Editing an antibody Fv against a DUF3630 family protein

The surface this antibody covers on its target, a DUF3630 family protein, combines a strand near the N-terminus, a helix near the C-terminus and neighbouring loops. The strand offers backbone groups for hydrogen bonding, while the helix mixes charged, polar and hydrophobic side chains.

The target sequence: MHFGLERYQLAPCSVVLSLSEFDFDRFPQWGEVLLAQLPATLIEAQLDGDLHSWLIDFEDCRLLLKAEHYSEAVWLEPIDPVQSQAVMDYLAQLFERGFHLVV

The starting Fv: VH: EVQLVESGGGLVKPGGSLRLSCAASGFTPGVHLDHWVRQAPGKGLEWVSSISSFDGATYYADSVKGRFTISRDNSGNSLFLQMNSLRVEDTAVYYCARIGPIIEGNEVYFGIDNWGQGTLVTVSS VL: QSVLTQTPSASGTPGQRVTISCSGSRSSDGIRFIYWFQQFPGAAPQLLIYRNNKRYSGVPARFSGSKSDTSASLAISGLRSEDEAHYYCAAWDSRLNRLVFGGGTKVTVL

Predicted starting complex, target first:
């Protein structure tokens, strides 16, 4: 499974990921692998209908990792965009270069 | 606007050492990846080494691993390449280059859009 | 180790279209996005194209980039004498964590 950068937006701040293969129902499995490889800590996981929302901690920044079923979208958004700017810039570049999951 | 200026090139004998510097004038906001890229006379571009401003991660071409060390100062305004055990095949113009943000409206992209003028390293008996 | 292979030279008369190929850019090899650089004699490289097909600020529209799974191309339409230079493709290989350059293509305007 490969992650890339689809789009990095300034306002609202978000890093939208591209995936070689999307499977909404397997999000908890490949999401855990992604967090382990960054690395990031899972704080809270929610599933609300067709939206996964994971609160994570990466480099002392709180982010939301989201996956939406019908759009097949996966993205990161910061809780505090101002304090998280360096982390978001880094994550965007990491995925721009290409990020391989060992699932 | 960022400008990159390399220095420290010169003539050195095989087995010798040199330390290259790259000074950044102007501020590059955010996180960037800095590169050393070399070009032997009449040849193409060859990647040498990279360093991340975020976590200090370093990457090296196989041809230089164990001989060259990339570093940066605490301010992030200077990039260095310590070159040890130099060989004739290390003769090249050495460029520093920086990946930076390219902002187009509300979107951010990335490119290697800043290059220095190069500094010549000649390794010869 | 990843290798990007370019044809060593290309030529055309003013007004013609010249295409430069860059092979070895398979996505499965960890290469997703191709950069193109222009280098004039005695000067540093300059960015032309990023993300396979986006023109850098100030680059004329006659330069265009494309990428398939196996190769990438730079096209120069309406060739001009000032386009005579060396052109390099490059990419970050995410499997090997290294920047890779093609061997370069010298474009000659006849």
């Amino acid at each position: 499974m490969h992650f890339g950068l689809e789009r990095y937006q300034l306002a609202p701040c978000s890093v939208v990921l591209s995936l070689s293969e999307f499977d909404f129902d397997r999000f908890p499995q490949w999401g855990e692998v992604l967090l382990a490889q960054l690395p990031a800590t899972l704080i809270e996981a929610q599933l609300d209908g067709d939206l996964h929302s994971w609160l994570i901690d990466f480099e002392d920044c709180r982010l939301l990792l989201k996956a939406e079923h019908y759009s097949e979208a996966v993205w990161l958004e910061p809780i505090d965009p101002v304090q998280s700017q360096a982390v978001m810039d880094y994550l965007a570049q990491l995925f721009e270069r290409g990020f391989h999951l060992v699932v | 606007e960022v400008q990159l200026v390399e220095s420290g090139g010169g003539l050195v004998k095989p087995g010798g050492s040199l330390r290259l510097s790259c000074a950044a004038s102007g501020f590059t906001p955010g996180v960037h990846l800095d590169h050393w890229v070399r070009q032997a006379p009449g040849k193409g571009l060859e990647w040498v080494s990279s360093i991340s401003s975020f976590d200090g991660a370093t990457y090296y071409a196989d041809s230089v691993k164990g001989r060259f060390t990339i570093s940066r100062d605490n301010s992030g305004n200077s990039l260095f390449l310590q070159m040890n055990s130099l060989r004739v095949e290390d003769t090249a113009v050495y460029y520093c280059a920086r990946i930076g943000p390219i902002i187009e409206g509300n979107e951010v992209y990335f490119g290697i859009d800043n290059w220095g003028q190069g500094t010549l390293v000649t390794v010869s008996s | 180790q990843s290798v990007l292979t370019q044809t060593p030279s290309a030529s055309g008369t003013p007004g013609q279209r010249v295409t430069i190929s860059c092979s070895g850019s398979r996505s499965s090899d960890g290469i997703r996005f191709i950069y193109w650089f222009q280098q004039f004699p005695g000067a540093a490289p300059q960015l032309l194209i990023y993300r396979n097909n986006k023109r850098y600020s100030g680059v004329p529209a006659r330069f265009s980039g494309s990428k398939s799974d196996t190769s990438a191309s730079l096209a120069i339409s309406g060739l001009r004498s000032e386009d005579e230079a060396h052109y390099y493709c490059a990419a970050w290989d995410s499997r090997l964590n290294r920047l890779v350059f093609g061997g370069g293509t010298k474009v000659t305007v006849l």

All structures and binding effects described here are model predictions, not experimental findings. Numbering runs sequentially along each chain, without an antibody numbering scheme. Binder residues carry a VH or VL label, and all others belong to the target.

At the start, CDR-H3 pairs with the target strand at Y8 and L10, CDR-H1 and CDR-H2 meet the helix around Y90, and VL covers the region around G4, E96 and R97.

Mutant 1. Per the model, VL F33Y probably does not alter affinity for the target. This CDR-L1 ring lies against E96 with or without the hydroxyl, which finds no new partner. The starting design stays in place.

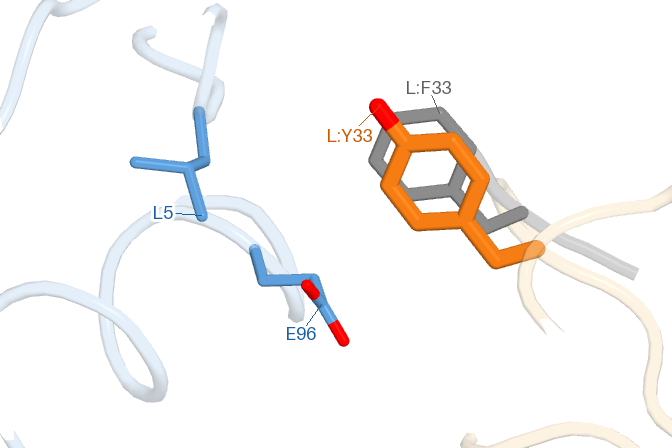
VL F33Y near target L5 and E96, with the old side chain gray, the new one orange and target residues blue. These views use one predicted model apiece and draw its polar contacts as dashes; the text follows the consensus of the predictions, so the two can differ.

Mutant 2. When introduced into this binder, VL R95P has essentially no predicted effect on binding. Neither arginine nor proline holds a steady target contact from this CDR-L3 position. Elsewhere VH F110 reaches E96, without evident benefit, and the edit is dropped.

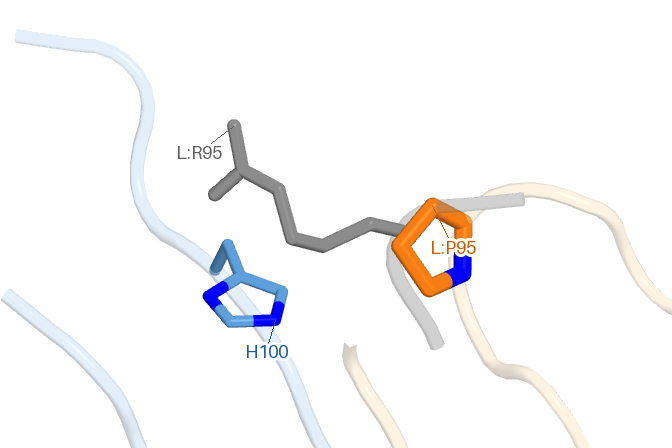
VL R95P with target H100.

Mutant 3. With VH P101K applied, binding is expected to be enhanced. The CDR-H3 proline has no lasting target contact, whereas lysine lies against D89 on the helix and forms a salt bridge with it. VH F110 also meets D89. Pairing a long, positive side chain with this carboxylate plausibly explains the gain, and the edit is carried forward.

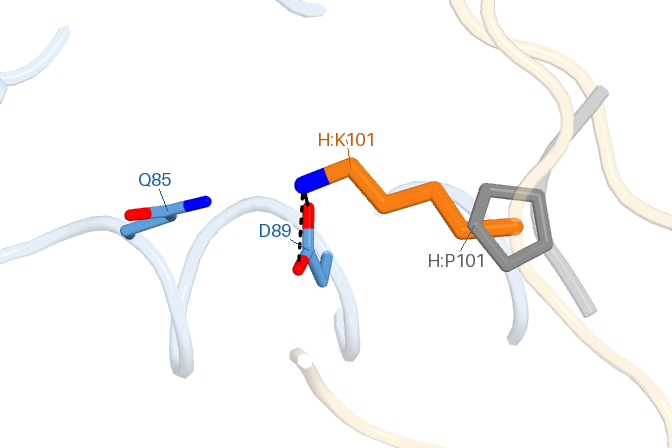
VH P101K with target Q85 and D89.

Mutant 4. When VH V31Y enters the best design so far, modelled binding is left essentially unchanged. The CDR-H1 valine contacts A86 and Y90 and has a backbone hydrogen bond to Q93; tyrosine rests on D89 instead. VH H32 gains hydrogen bonds to Q93 and R97, perhaps offsetting strand contacts lost by VL R32 and VL R51. Valine stays.

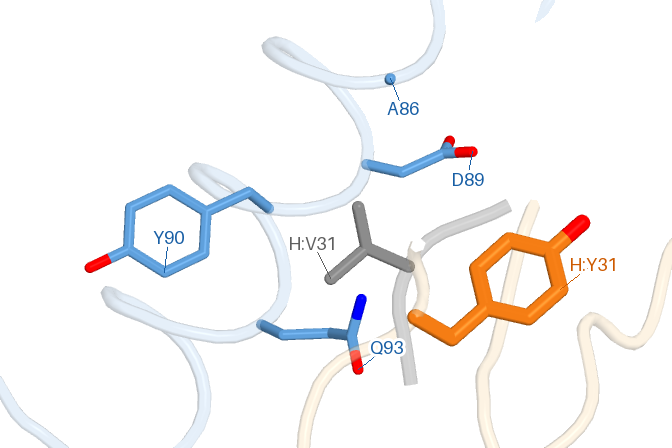
VH V31Y with target A86, D89, Y90 and Q93.

Mutant 5. The VH F110Y mutant's predicted binding parallels that of the best design so far. This CDR-H3 ring spans strand and helix. As tyrosine it keeps Y8 and Q93 but loses D89 and A92, and VH K101 sits less closely against D89. The retained contacts may be enough, but the edit is not adopted.

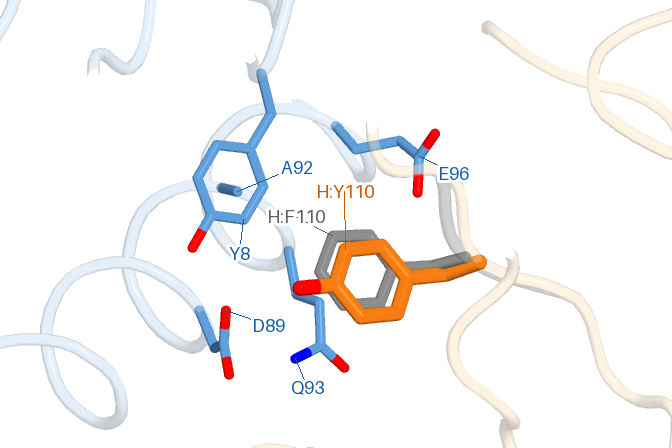
VH F110Y with target Y8, D89, A92, Q93 and E96.

Mutant 6. Per the model, VH V31W and VH V108I together probably leave affinity unaltered. Tryptophan covers D89, Y90 and Q93, giving up A86 and the backbone bond to Q93. In CDR-H3, isoleucine preserves valine's backbone pairing with Y8 and its fit against Y8 and L10, as suits a similar branched side chain. VL loses strand contacts while VL S94 gains R97. Neither edit is kept.

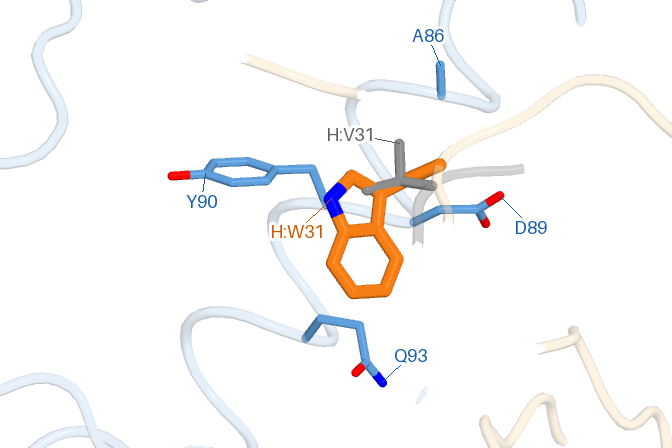
VH V31W with target A86, D89, Y90 and Q93.

Mutant 7. Introduced into this binder, VH D55Y has no appreciable effect on computed binding. The CDR-H2 aspartate only grazes Y90, while tyrosine lies against Y90 and E59 and hydrogen-bonds to the latter. VL contacts with G4, E6 and G98 disappear, possibly cancelling the local gain. Aspartate stays.

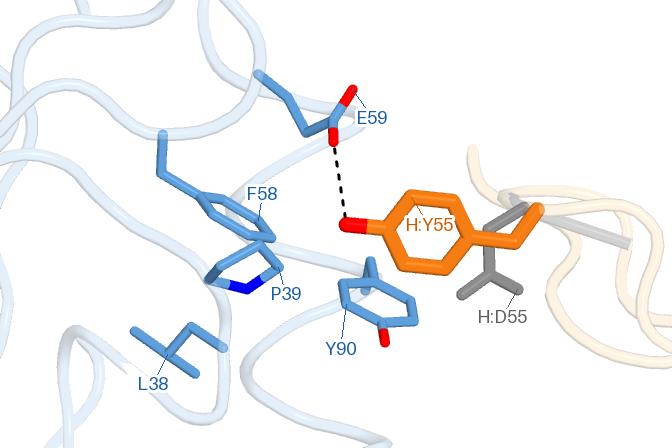
VH D55Y with target F58, E59 and Y90.

Mutant 8. With VH F54T applied, binding is expected to be reduced. The CDR-H2 phenylalanine nestles among F58, E59, V87 and Y90, but threonine reaches only Y90. VH V31 also loses A86 and Y90, and VL R32 loses G4. Threonine seems too small to cover this largely hydrophobic patch, and the edit is discarded.

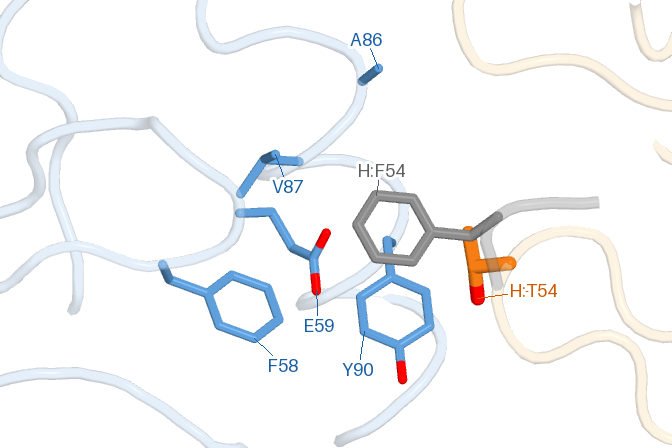
VH F54T with target F58, E59, V87 and Y90.

Mutant 9. When VH F54N is introduced into the best design so far, predicted binding is weakened. Asparagine likewise retains only Y90. VL contacts with the strand fall away, although VL R32 gains a hydrogen bond to the E96 backbone. Both smaller, polar replacements suggest that the ring's broad nonpolar surface matters, and phenylalanine remains.

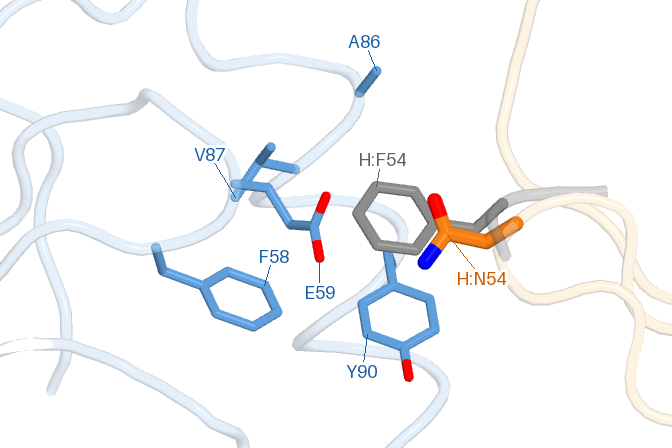
VH F54N with target F58, E59, V87 and Y90.

Mutant 10. The mutant combining VH T28P and VH H32Y outperforms the best design so far in modelled binding. Neither new CDR-H1 residue steadily contacts the target, the histidine's faint touch on Q93 is gone, and VH F110 loses D89. The contacts therefore do not explain the gain. An effect on loop shape is conceivable, but neither edit can be credited alone. Both are carried forward.

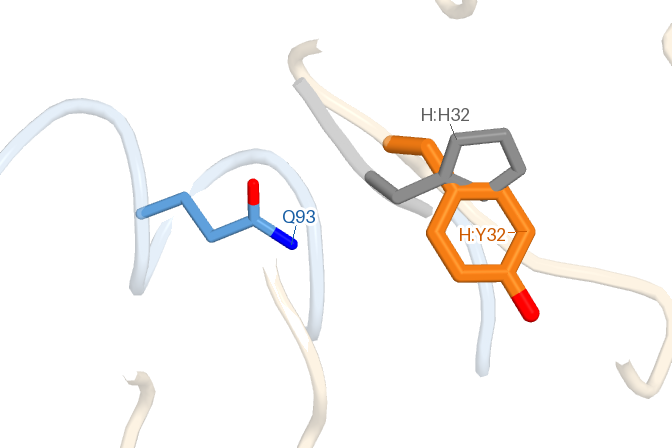
VH H32Y with target Q93.

Mutant 11. According to the model, VH I103E probably does not change affinity. Hydrophobic or charged, this CDR-H3 side chain merely brushes L10, suggesting a peripheral role. A hydrogen bond appears between VH D55 and target Y90 without evident advantage, and the edit is set aside.

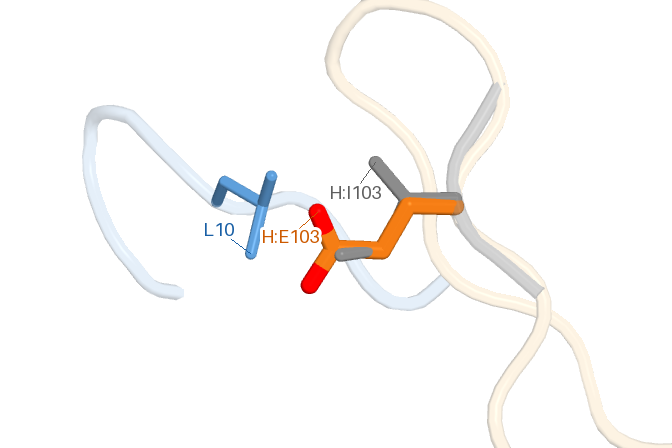
VH I103E with target L10.

Mutant 12. When introduced into this binder, VH I99Q improves predicted binding. Both residues only skim Q93 from the base of CDR-H3. The differences lie elsewhere: VH D55 settles against Y90 and hydrogen-bonds to it, and VH E107 forms a salt bridge with R7. The benefit may thus be indirect, though the Y90 hydrogen bond alone seems insufficient, since mutant 11 has it too. The edit is kept.

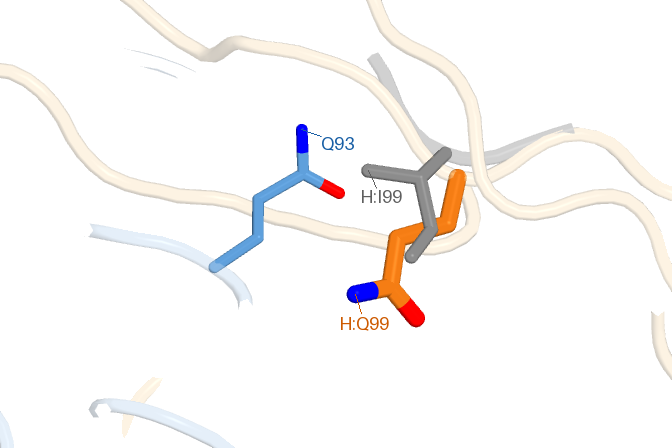
VH I99Q with target Q93.

Mutant 13. With VH V31P applied, binding is expected to be maintained. Proline reproduces valine's contacts with A86, D89 and Y90 and the backbone hydrogen bond to Q93. Because proline lacks a backbone NH, that bond presumably uses its carbonyl. Valine is retained.

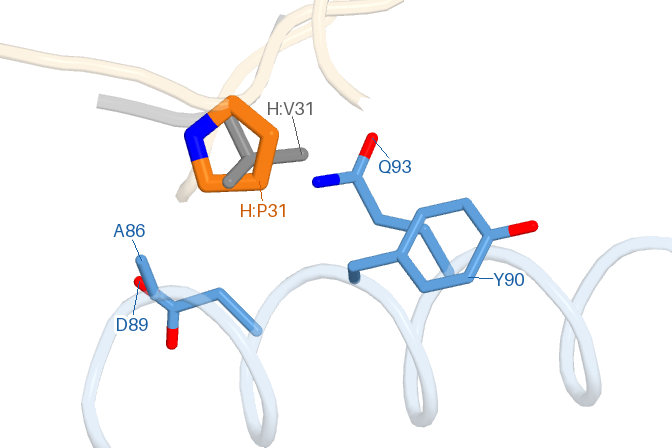
VH V31P with target A86, D89, Y90 and Q93.

Mutant 14. When VH V108P enters the best design so far, predicted binding is greatly weakened. Valine pairs backbone to backbone with Y8 and rests against Y8 and L10. The model cannot place the mutant reliably, so its contacts are unknown. Proline's missing NH and constrained backbone likely disrupt the strand pairing that isoleucine preserves in mutant 6. The edit is rejected.

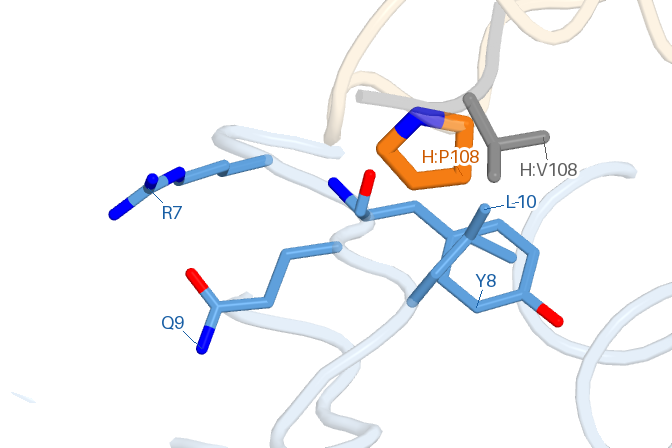
VH V108P, overlaid on the earlier design's pose, with target R7, Y8, Q9 and L10.

Mutant 15. The mutant carrying VL R32Q and VL S94T matches the best design so far in computed binding. In CDR-L1, arginine's hydrogen bond to target H2 and contact with G4 give way to glancing contacts with G4, L5, S18 and E96. In CDR-L3, threonine stays against G98 but hydrogen-bonds to the R97 backbone instead of H100. This region appears to accept alternative polar arrangements. Neither edit is kept.

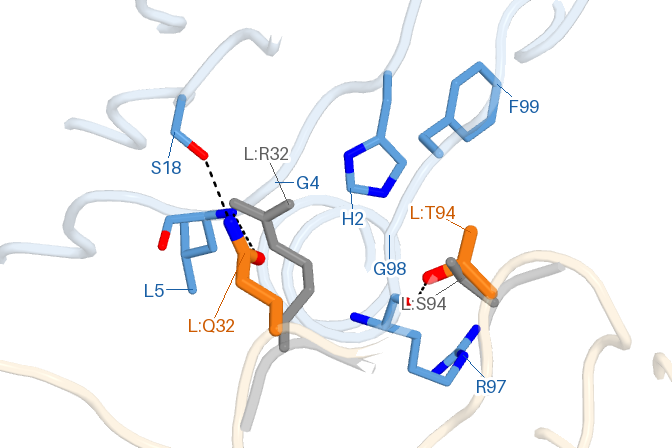
VL R32Q and VL S94T with target H2, G4, L5, S18, R97 and G98.

Mutant 16. Per the model, VH D55E probably leaves affinity where it is. The longer acid still lies against Y90 and hydrogen-bonds to it, while VL R32 loses its bond to target H2 at no apparent cost. Aspartate remains.

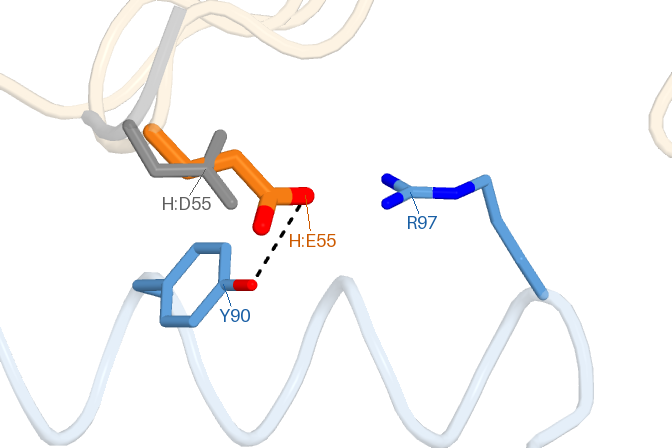
VH D55E with target Y90 and R97.

Mutant 17. Introduced into this binder, VL R95I has no notable effect on predicted binding. Arginine by now leans on target H100, which isoleucine scarcely reaches. As with proline in mutant 2, the position seems to contribute little, and the edit is dropped.

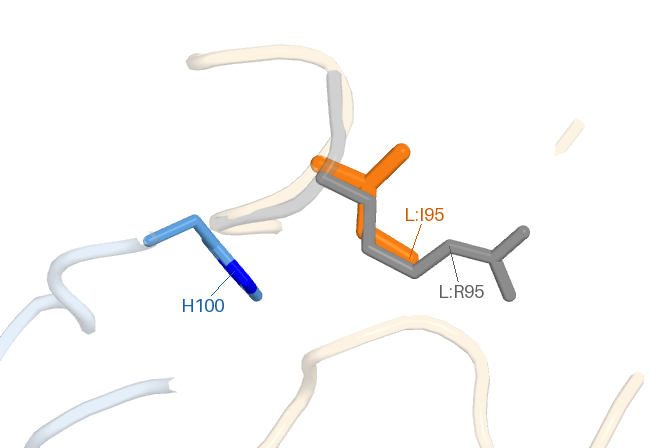
VL R95I with target H100.

The best design overall carries VH T28P, VH H32Y, VH I99Q and VH P101K. It is predicted to bind far better than the start, and its interface is modelled with confidence.

Its sequence: VH: EVQLVESGGGLVKPGGSLRLSCAASGFPPGVYLDHWVRQAPGKGLEWVSSISSFDGATYYADSVKGRFTISRDNSGNSLFLQMNSLRVEDTAVYYCARQGKIIEGNEVYFGIDNWGQGTLVTVSS VL: QSVLTQTPSASGTPGQRVTISCSGSRSSDGIRFIYWFQQFPGAAPQLLIYRNNKRYSGVPARFSGSKSDTSASLAISGLRSEDEAHYYCAAWDSRLNRLVFGGGTKVTVL

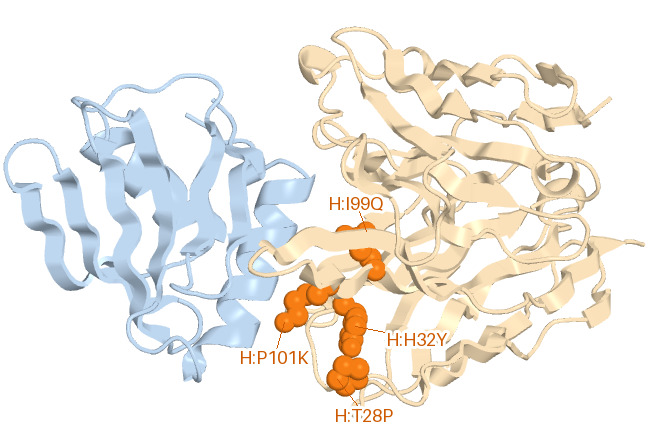
The whole final complex, with the target pale blue, the binder pale orange and side chains that differ from the start as orange spheres.

For this target, the predictions favor a binder that holds both strand and helix. Along the strand, they favor backbone pairing through VH N106 and VH V108, a branched hydrophobic residue at VH 108, and an acid at VH 107 facing R7. At the helix, they favor a large hydrophobic ring at VH 54 beside F58, V87 and Y90, a positive side chain at VH 101 opposite D89, and an aromatic at VH 110 bridging Y8 and Q93. VL R51 pairs with E96 and VL W92 lies against R97, though neither is tested by an edit.

The predictions also favor glutamine at VH 99 and the combination of VH P28 and VH Y32, despite little direct contact. VH 31, VH 55, VH 103 and the edited VL positions tolerate the replacements tried without predicted gain. The changes to avoid are small polar residues at VH 54 and, above all, proline at VH 108.